Minibinder variants against a HEPN domain-containing protein

Target, a HEPN domain-containing protein from Pseudomonadota (possibly one domain of it): MKSNSLDNLVKIGQLKKESFSQDEFNGLVSSGKARLKDAEIDSLSPESRFDLAYNAAHALALAALRKCGYRSTHRYIVFQVLQQTTGLGPEIGRILSKCHDQRNLAEYEGHLEVNDQLLKELLLASKTLLKKVSS

Starting minibinder: SEEELEILLEILKSAAESILSLESFKKEYYKKIASSGEGSEEAKEAKEIIKKLAEIKSAFFELFVYVLQLAQ

The predicted pose of the binder on its target:
């Protein structure tokens, strides 16, 4: 059965079952869409655009998981399961995992050094997620 | 088979736990960067270790994604 992969993650404690909430889903998608729209503003600093786009992608990934009827046990898992929650290829999860690491480094260094190529990949991944989740 | 599924679930659990452990180890080295000051020898060493840990985490990420597909 195609949903068995996510149920197997519940068995090993990586996800929890939780019924779908339309209000919560709408909030996550709305938040992600607004942040992604702001991240498209070229006059913002690359650091601001990166943070907005990353948080947009996370909200959208979480929305996809919640629509499938699951709740995450930790922030990172939503990227690990994107193929199951959205049908998108594994490259989206790879980009978001890389961005997660970059964001964490910035919290400890006190500044975010934004690679232009990584920002472009993040924006594309976030837009792809928005399209998939909004369908 | 049920036996094959159980093995796949053990691999998934191990990969997931390894990813979380690597995240935790990286946090210790992030703290060392913050306390040592950017450009210090300790910060440079910590960044190199973080890079290696990130490479290992990426391998576990790939293993997780692959095995999760098999365990459908």
């Amino acid at each position: 059965m195609k949903s068995n992969s996510l149920d197997n993650l519940v068995k090993i404690g990586q996800l929890k079952k939780e019924s779908f909430s339309q209000d919560e889903f709408n909030g996550l998608v709305s938040s992600g869409k607004a942040r992604l729209k702001d991240a498209e503003i070229d006059s913002l600093s690359p650091e601001s655009r990166f943070d907005l786009a990353y948080n947009a992608a996370h909200a959208l990934a979480l929305a996809a998981l919640r629509k499938c009827g699951y709740r995450s046990t930790h922030r990172y898992i939503v990227f690990q399961v994107l193929q199951q929650t959205t049908g998108l290829g594994p490259e989206i999860g790879r980009i978001l995992s890389k961005c997660h690491d970059q964001r964490n480094l910035a919290e400890y260094e006190g500044h975010l050094e934004v690679n232009d190529q990584l920002l472009k990949e993040l924006l594309l991944a976030s837009k792809t997620l928005l399209k998939k989740v909004s369908s | 088979s049920e036996e094959e599924l159980e093995i796949l679930l053990e691999i998934l659990k191990s990969a997931a736990e390894s990813i979380l452990s690597l995240e935790s180890f990286k946090k210790e080295y992030y703290k060392k960067i913050a306390s040592s000051g950017e450009g210090s020898e300790e910060a440079k060493e910590a960044k190199e270790i973080i890079k290696k840990l990130a490479e290992i985490k990426s391998a576990f990420f790939e293993l997780f994604v692959y095995v999760l597909q098999l365990a459908q």

Nothing was tested at the bench, so all structures and effects on binding are a model's predictions.

S18E+A34G+Q69P ranked far worse than the starting design, and the model could not place it reliably on the target. None of the replaced residues had done more than graze the target. The likelier cause was damage to the binder's fold, since proline at 69 interrupts the backbone hydrogen bonding of helix 2.

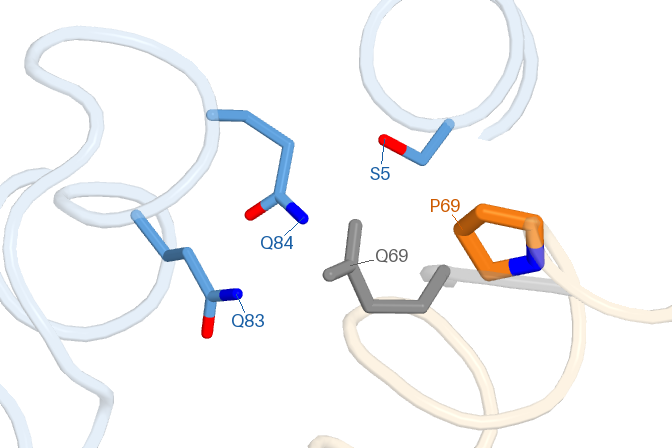
Q69P near target S5, Q83 and Q84, with the old side chain gray, the new one orange and target residues blue. Only one of the repeated predictions is pictured each time, with dashes for its possible hydrogen bonds; the text counts only contacts that most of the models share.

E38R+A54E had higher predicted affinity and became the parent. The binder's loop residue E38 had sat near target E109, and arginine removed that like-charge pairing without forming a lasting contact. In helix 2, E54 reached further than alanine and rested against target D101, despite their shared charge. Relief of repulsion at 38 was a plausible explanation, but neither substitution was tried alone.

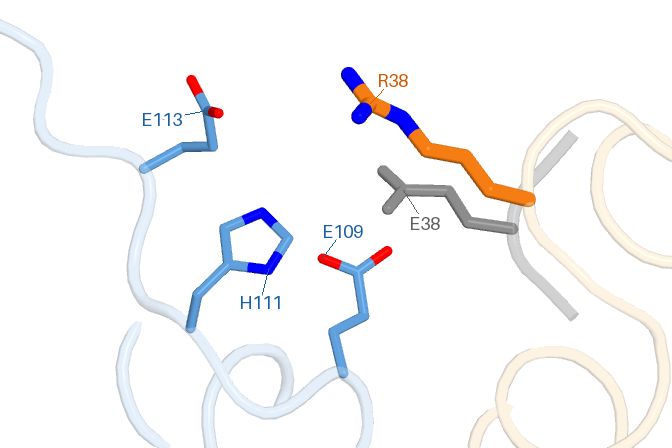
E38R with target E109, H111 and E113.

A16T+K57L+E62S was far less likely to bind, by the model, and had no dependable pose. It removed the side chains behind two salt bridges, from binder K57 to target D101 and from binder E62 to target R94. It also put a branched residue where the small A16 had met target Q14. Any of these could have contributed.

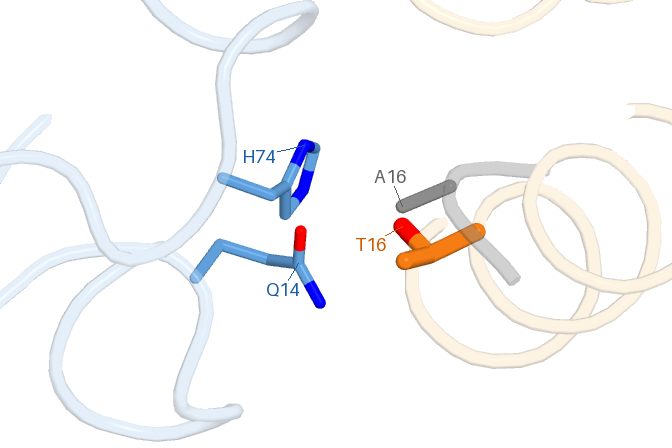
A16T with target Q14 and H74.

For L20A+E54R+Q72D, predicted affinity was far lower. Alanine at 20 lost the leucine's contact with target H74, and D72 only skimmed the target. R54 formed a salt bridge with target D101 and lay against S97 and K98, but the binder shifted. Its I19 left target Y76, its E23 lost a hydrogen bond to target H100, and its K47 lost a salt bridge to target E109.

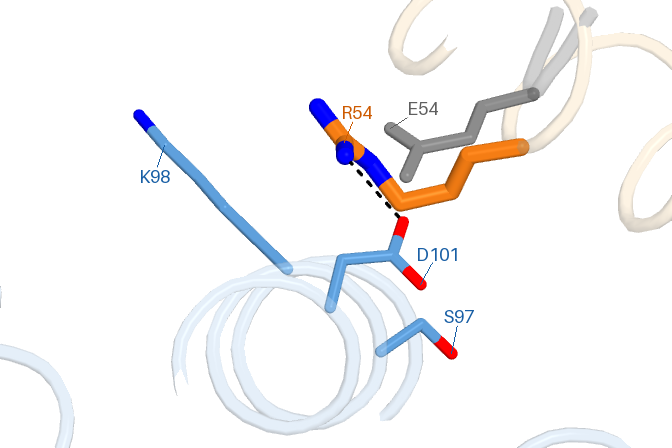
E54R with target S97, K98 and D101, the old binder laid onto the new pose.

L20A+E54M+Q72D ranked worse than the parent. The contact with target H74 was again lost, while M54 stayed against target D101 and the binder's terminal D72 hydrogen-bonded to target S5. Only position 54 differed from the previous variant, so methionine accounted for the smaller drop. Arginine seemed to disturb the pose despite its complementary charge.

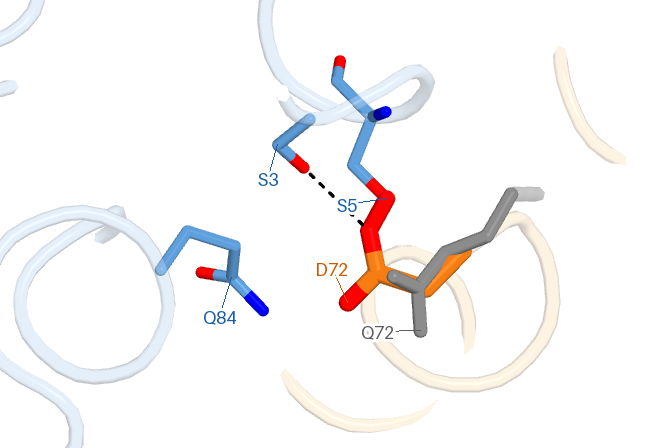
Q72D with target S3, S5 and Q84.

With L9N+K26Y+F61Y, the design ranked far worse and no convincing complex emerged. In helix 1, binder L9 had rested on target N8, and binder K26 had formed a salt bridge with target D101. In helix 2, F61 had lain against target Y76, Q80, G93 and S97, where an added hydroxyl may have been hard to accommodate. The three effects could not be separated.

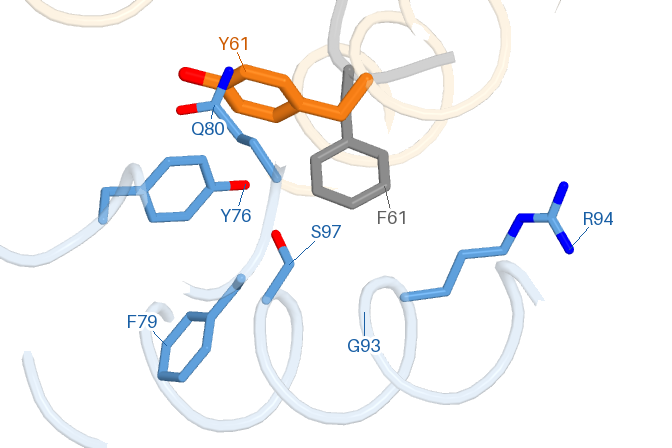
F61Y with target Y76, F79, Q80, G93, R94 and S97, the variant laid onto the parent's pose.

L20A+K26L+E62D was much less likely to bind, by the model, which found no trustworthy placement. It gave up the leucine beside target H74 and the lysine paired with target D101, and shortened the acid paired with target R94. Earlier L20A variants had still docked, so suspicion fell on the other two substitutions or on the combination.

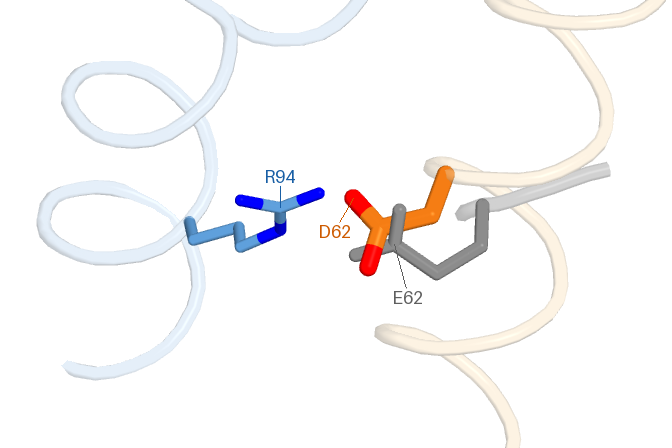
E62D with target R94, the variant laid onto the parent's pose.

Predicted affinity for L12W+K31R+F61L was far lower. The binder's W12 spread over target S5, N8, L9 and I12, and R31, like the lysine before it, only brushed target Y108. L61 kept just target Q80 of the phenylalanine's neighbors, and hydrogen bonds to target H100 and N8 disappeared elsewhere. The tryptophan's extra coverage did not compensate, which suggested that the ring at 61 mattered.

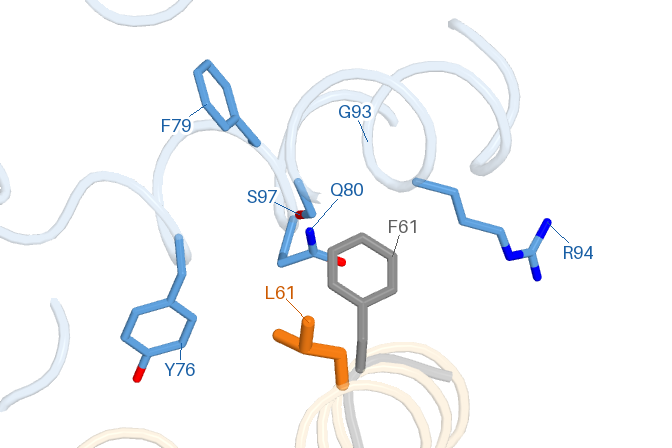
F61L with target Y76, F79, Q80, G93, R94 and S97.

E54R+F64Y+V65M ranked far worse, with no reliable pose. Binder F64 had touched target L9 and Q80, while V65 had sat at the edge of target Q80, Q83 and P90, so both grew bulkier side by side. Arginine at 54 had already proved unfavorable in one comparison, and this result said little about tyrosine or methionine individually.

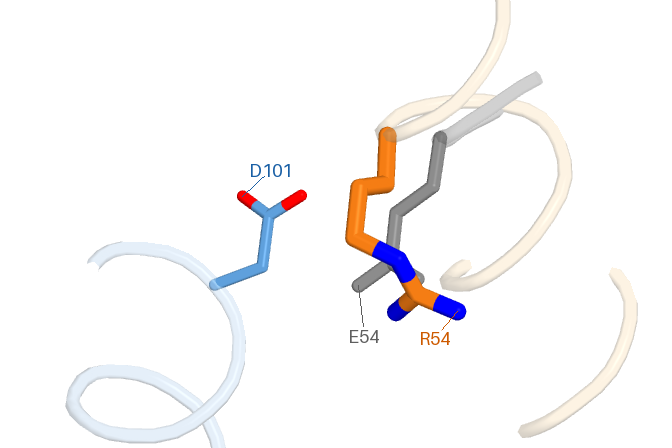
E54R with target D101, the variant laid onto the parent's pose.

L9I+S58M+E62D was more likely to bind, by the model, and was carried forward as the parent. Binder I9 kept the contact with target N8, and D62 kept the salt bridge to target R94, though it no longer lay along that side chain. M58 reached R94 where serine had made no regular contact. Methionine can cover the nonpolar stem of an arginine, which may explain the gain. E62D was evidently tolerable in this combination.

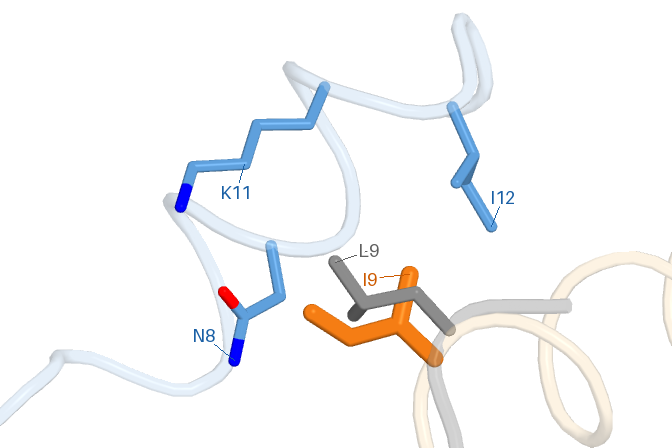
L9I with target N8, K11 and I12.

L20R+E23N+F64E had far lower predicted affinity. Binder R20 no longer touched target H74, and N23 lost the glutamate's hydrogen bond to target H100, although it also removed a like charge near target D101. E64 hydrogen-bonded to target Q80 but left target L9. Placing a charge beside that leucine was probably costly, on top of the losses in helix 1.

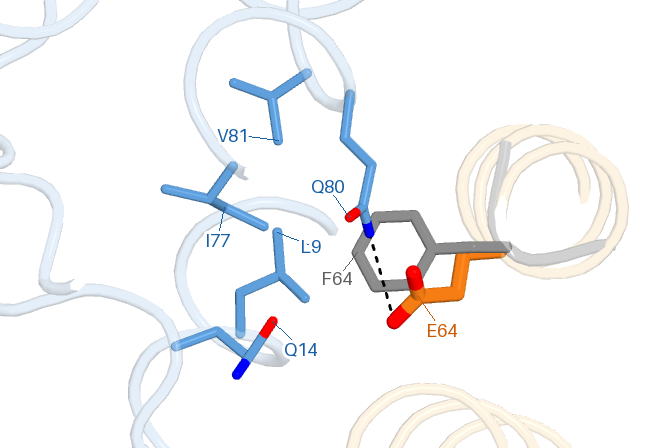
F64E with target L9, Q14, I77, Q80 and V81.

E54F+L68I+Q69K ranked far worse, and its position on the target was uncertain. Binder L68 had nestled among target S5, L9, V81 and Q84, with a backbone hydrogen bond to S5. Isoleucine branches closer to the backbone and may have fitted poorly there. The bulky F54, replacing the glutamate beside target D101, and the new charge at the peripheral position 69 were also possible causes.

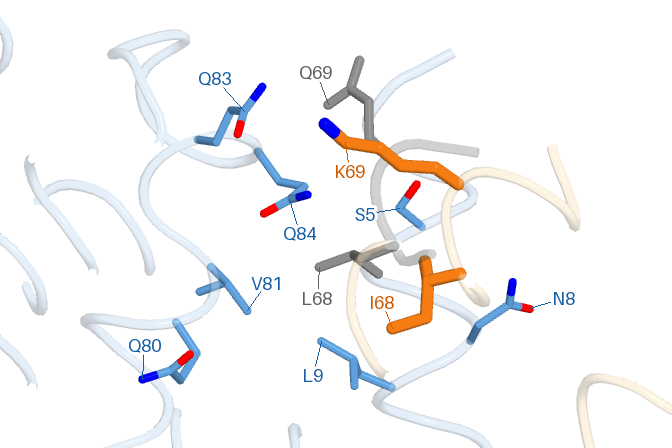
L68I and Q69K with target S5, N8, L9, Q80, V81, Q83 and Q84.

For L20I+F64A+Q69S, predicted affinity was about unchanged, and the parent was kept. Binder I20 preserved the contact with target H74, and S69 remained peripheral. A64 touched target Q80 but not L9. Elsewhere, binder V65 gained contact with target Q80, while binder L68 lost target V81 and Q84. A large ring at 64 was therefore not essential in this setting.

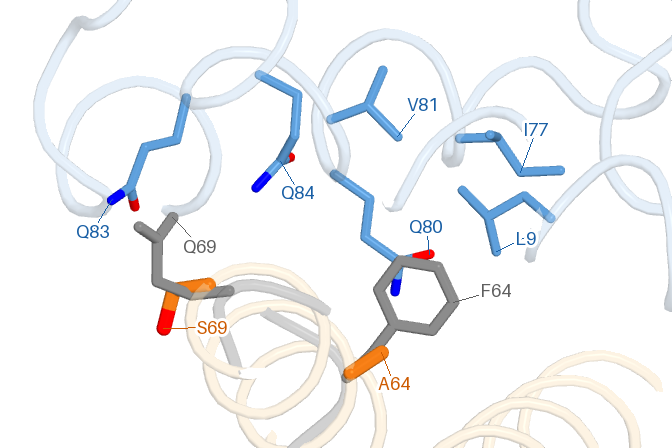
F64A and Q69S with target L9, I77, Q80, V81, Q83 and Q84.

By the model, L8Y+K26L+K57L was far less likely to bind, and it could not be docked with confidence. Binder L8 had made no persistent contact, but K26 and K57 had each formed a salt bridge with target D101, one from each helix. Leucine can make neither, so leaving that aspartate without its partners was the most plausible cause.

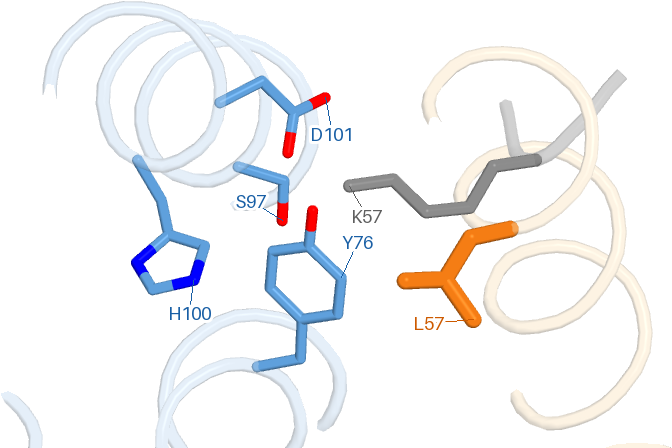
K57L with target Y76, S97, H100 and D101.

G37K+K44I ranked about the same and was not carried forward. Binder position 37 lay in the loop and 44 in helix 2, and neither engaged the target before or after, consistent with the lack of effect.

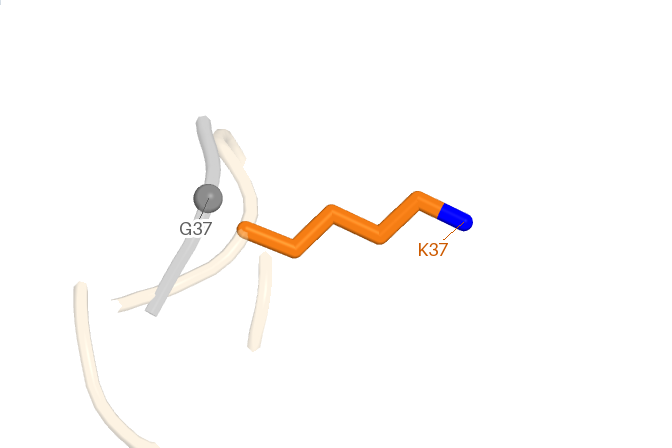
G37K, with no target residue close enough to be drawn.

K57T+L68V+Q69N had much lower predicted affinity. Binder T57 still touched target Y76 but lost the salt bridge to target D101. The shorter V68 kept target S5 and Q84, but lost L9, V81 and the backbone hydrogen bond to S5. A new hydrogen bond from binder N69 to target Q84 did not appear to offset the losses at 57 and 68.

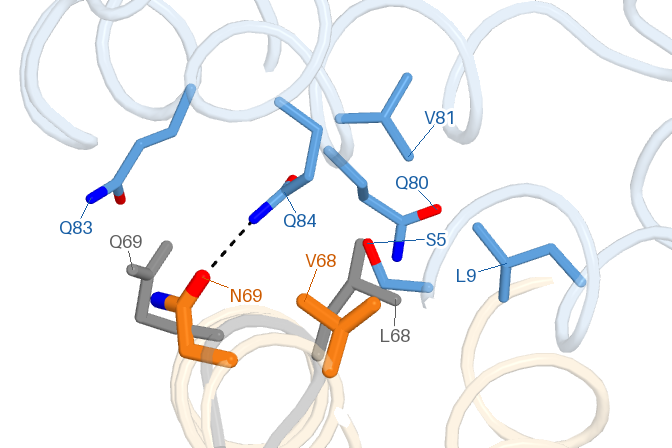
L68V and Q69N with target S5, L9, Q80, V81, Q83 and Q84.

K47R+F64Y+Q69A ranked better and replaced the parent. Binder R47 kept the salt bridge to target E109 and also lay against it. Y64 retained target L9 and Q80 and added a hydrogen bond to target Q14, while A69 stayed peripheral. Binder K57 traded its contact with target Y76 for a hydrogen bond to S97. Tyrosine seemed to suit a site with both nonpolar and polar neighbors, so the earlier poor result with F64Y probably arose from the accompanying substitutions.

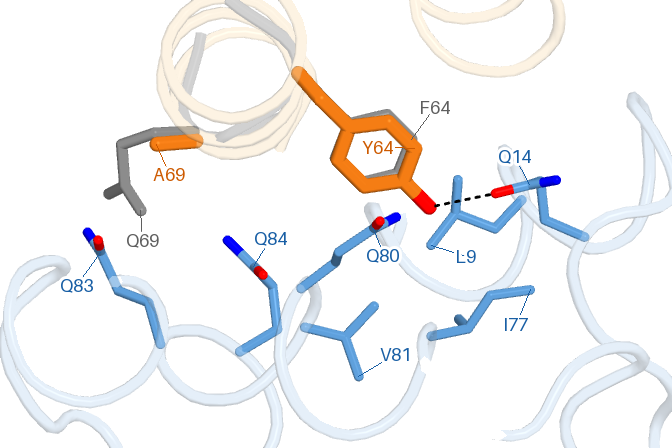
F64Y and Q69A with target L9, Q14, I77, Q80, V81, Q83 and Q84.

With K57H+Y64F, predicted affinity was lower. Binder H57 hydrogen-bonded to target Y76 but lost the lysine's links to target S97 and D101, as might be expected of a shorter, mostly neutral side chain. F64 kept target L9 and Q80 but lost Q14. Either substitution could have caused the drop.

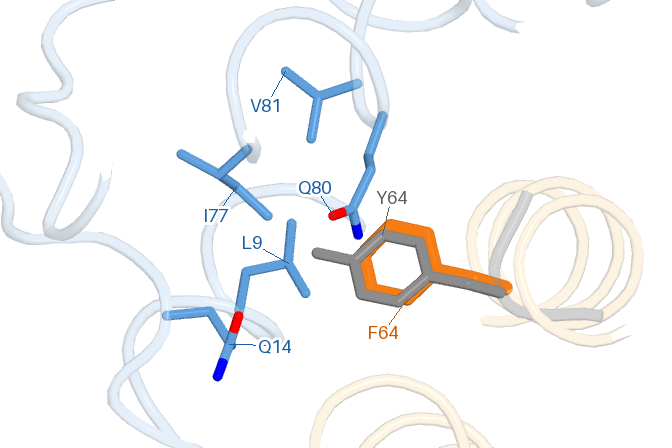
Y64F with target L9, Q14, I77, Q80 and V81.

E28V+A34G+Y64F was less likely to bind, by the model. Binder position 28 stayed clear of the target, and G34, like alanine, only grazed target Y108. F64 again lost the hydrogen bond to target Q14. That both reversions ranked worse supported a role for the hydroxyl, although glycine and valine could also have weakened helix 1.

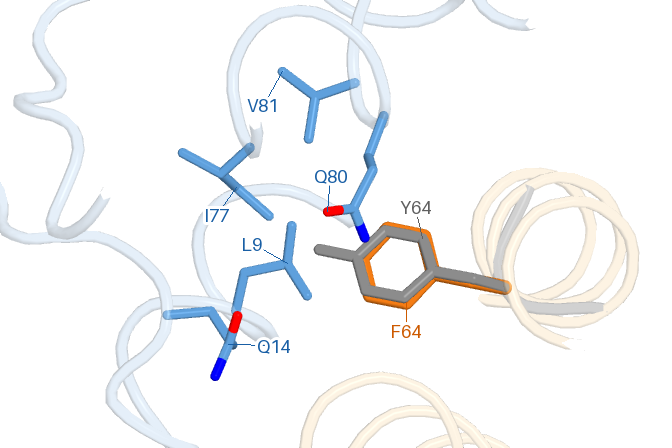
Y64F with target L9, Q14, I77, Q80 and V81.

The best design carried L9I+E38R+K47R+A54E+S58M+E62D+F64Y+Q69A. It ranked far better than the start and had a confidently predicted interface.

Final sequence: SEEELEILIEILKSAAESILSLESFKKEYYKKIASSGRGSEEAKEAREIIKKLEEIKMAFFDLYVYVLALAQ

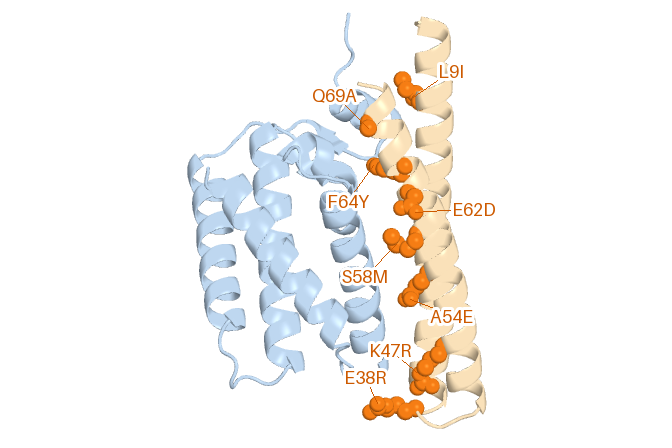
The final complex, with the target pale blue, the binder pale orange and side chains that differ from the start as orange spheres.

The predictions favored lysines at binder positions 26 and 57 for target D101, an acid at 62 and methionine at 58 for target R94, and a basic residue at 47 for target E109. They favored phenylalanine at 61 against target Q80, G93 and S97, leucine at 68 among target S5, L9, V81 and Q84, and leucine or isoleucine at 20 against target H74. Tyrosine at 64 served both target L9 and Q14. Binder I19 and Y30, which covered target Y76 and Y108 respectively, were never varied.

The predictions disfavored replacing either lysine, altering F61, putting isoleucine or valine at 68, placing a charge at 64 and introducing proline into helix 2. They also disfavored arginine at 54 despite its salt bridge, and leaned against an acid at 38 near target E109. Most of these preferences were inferred from substitutions made in combination.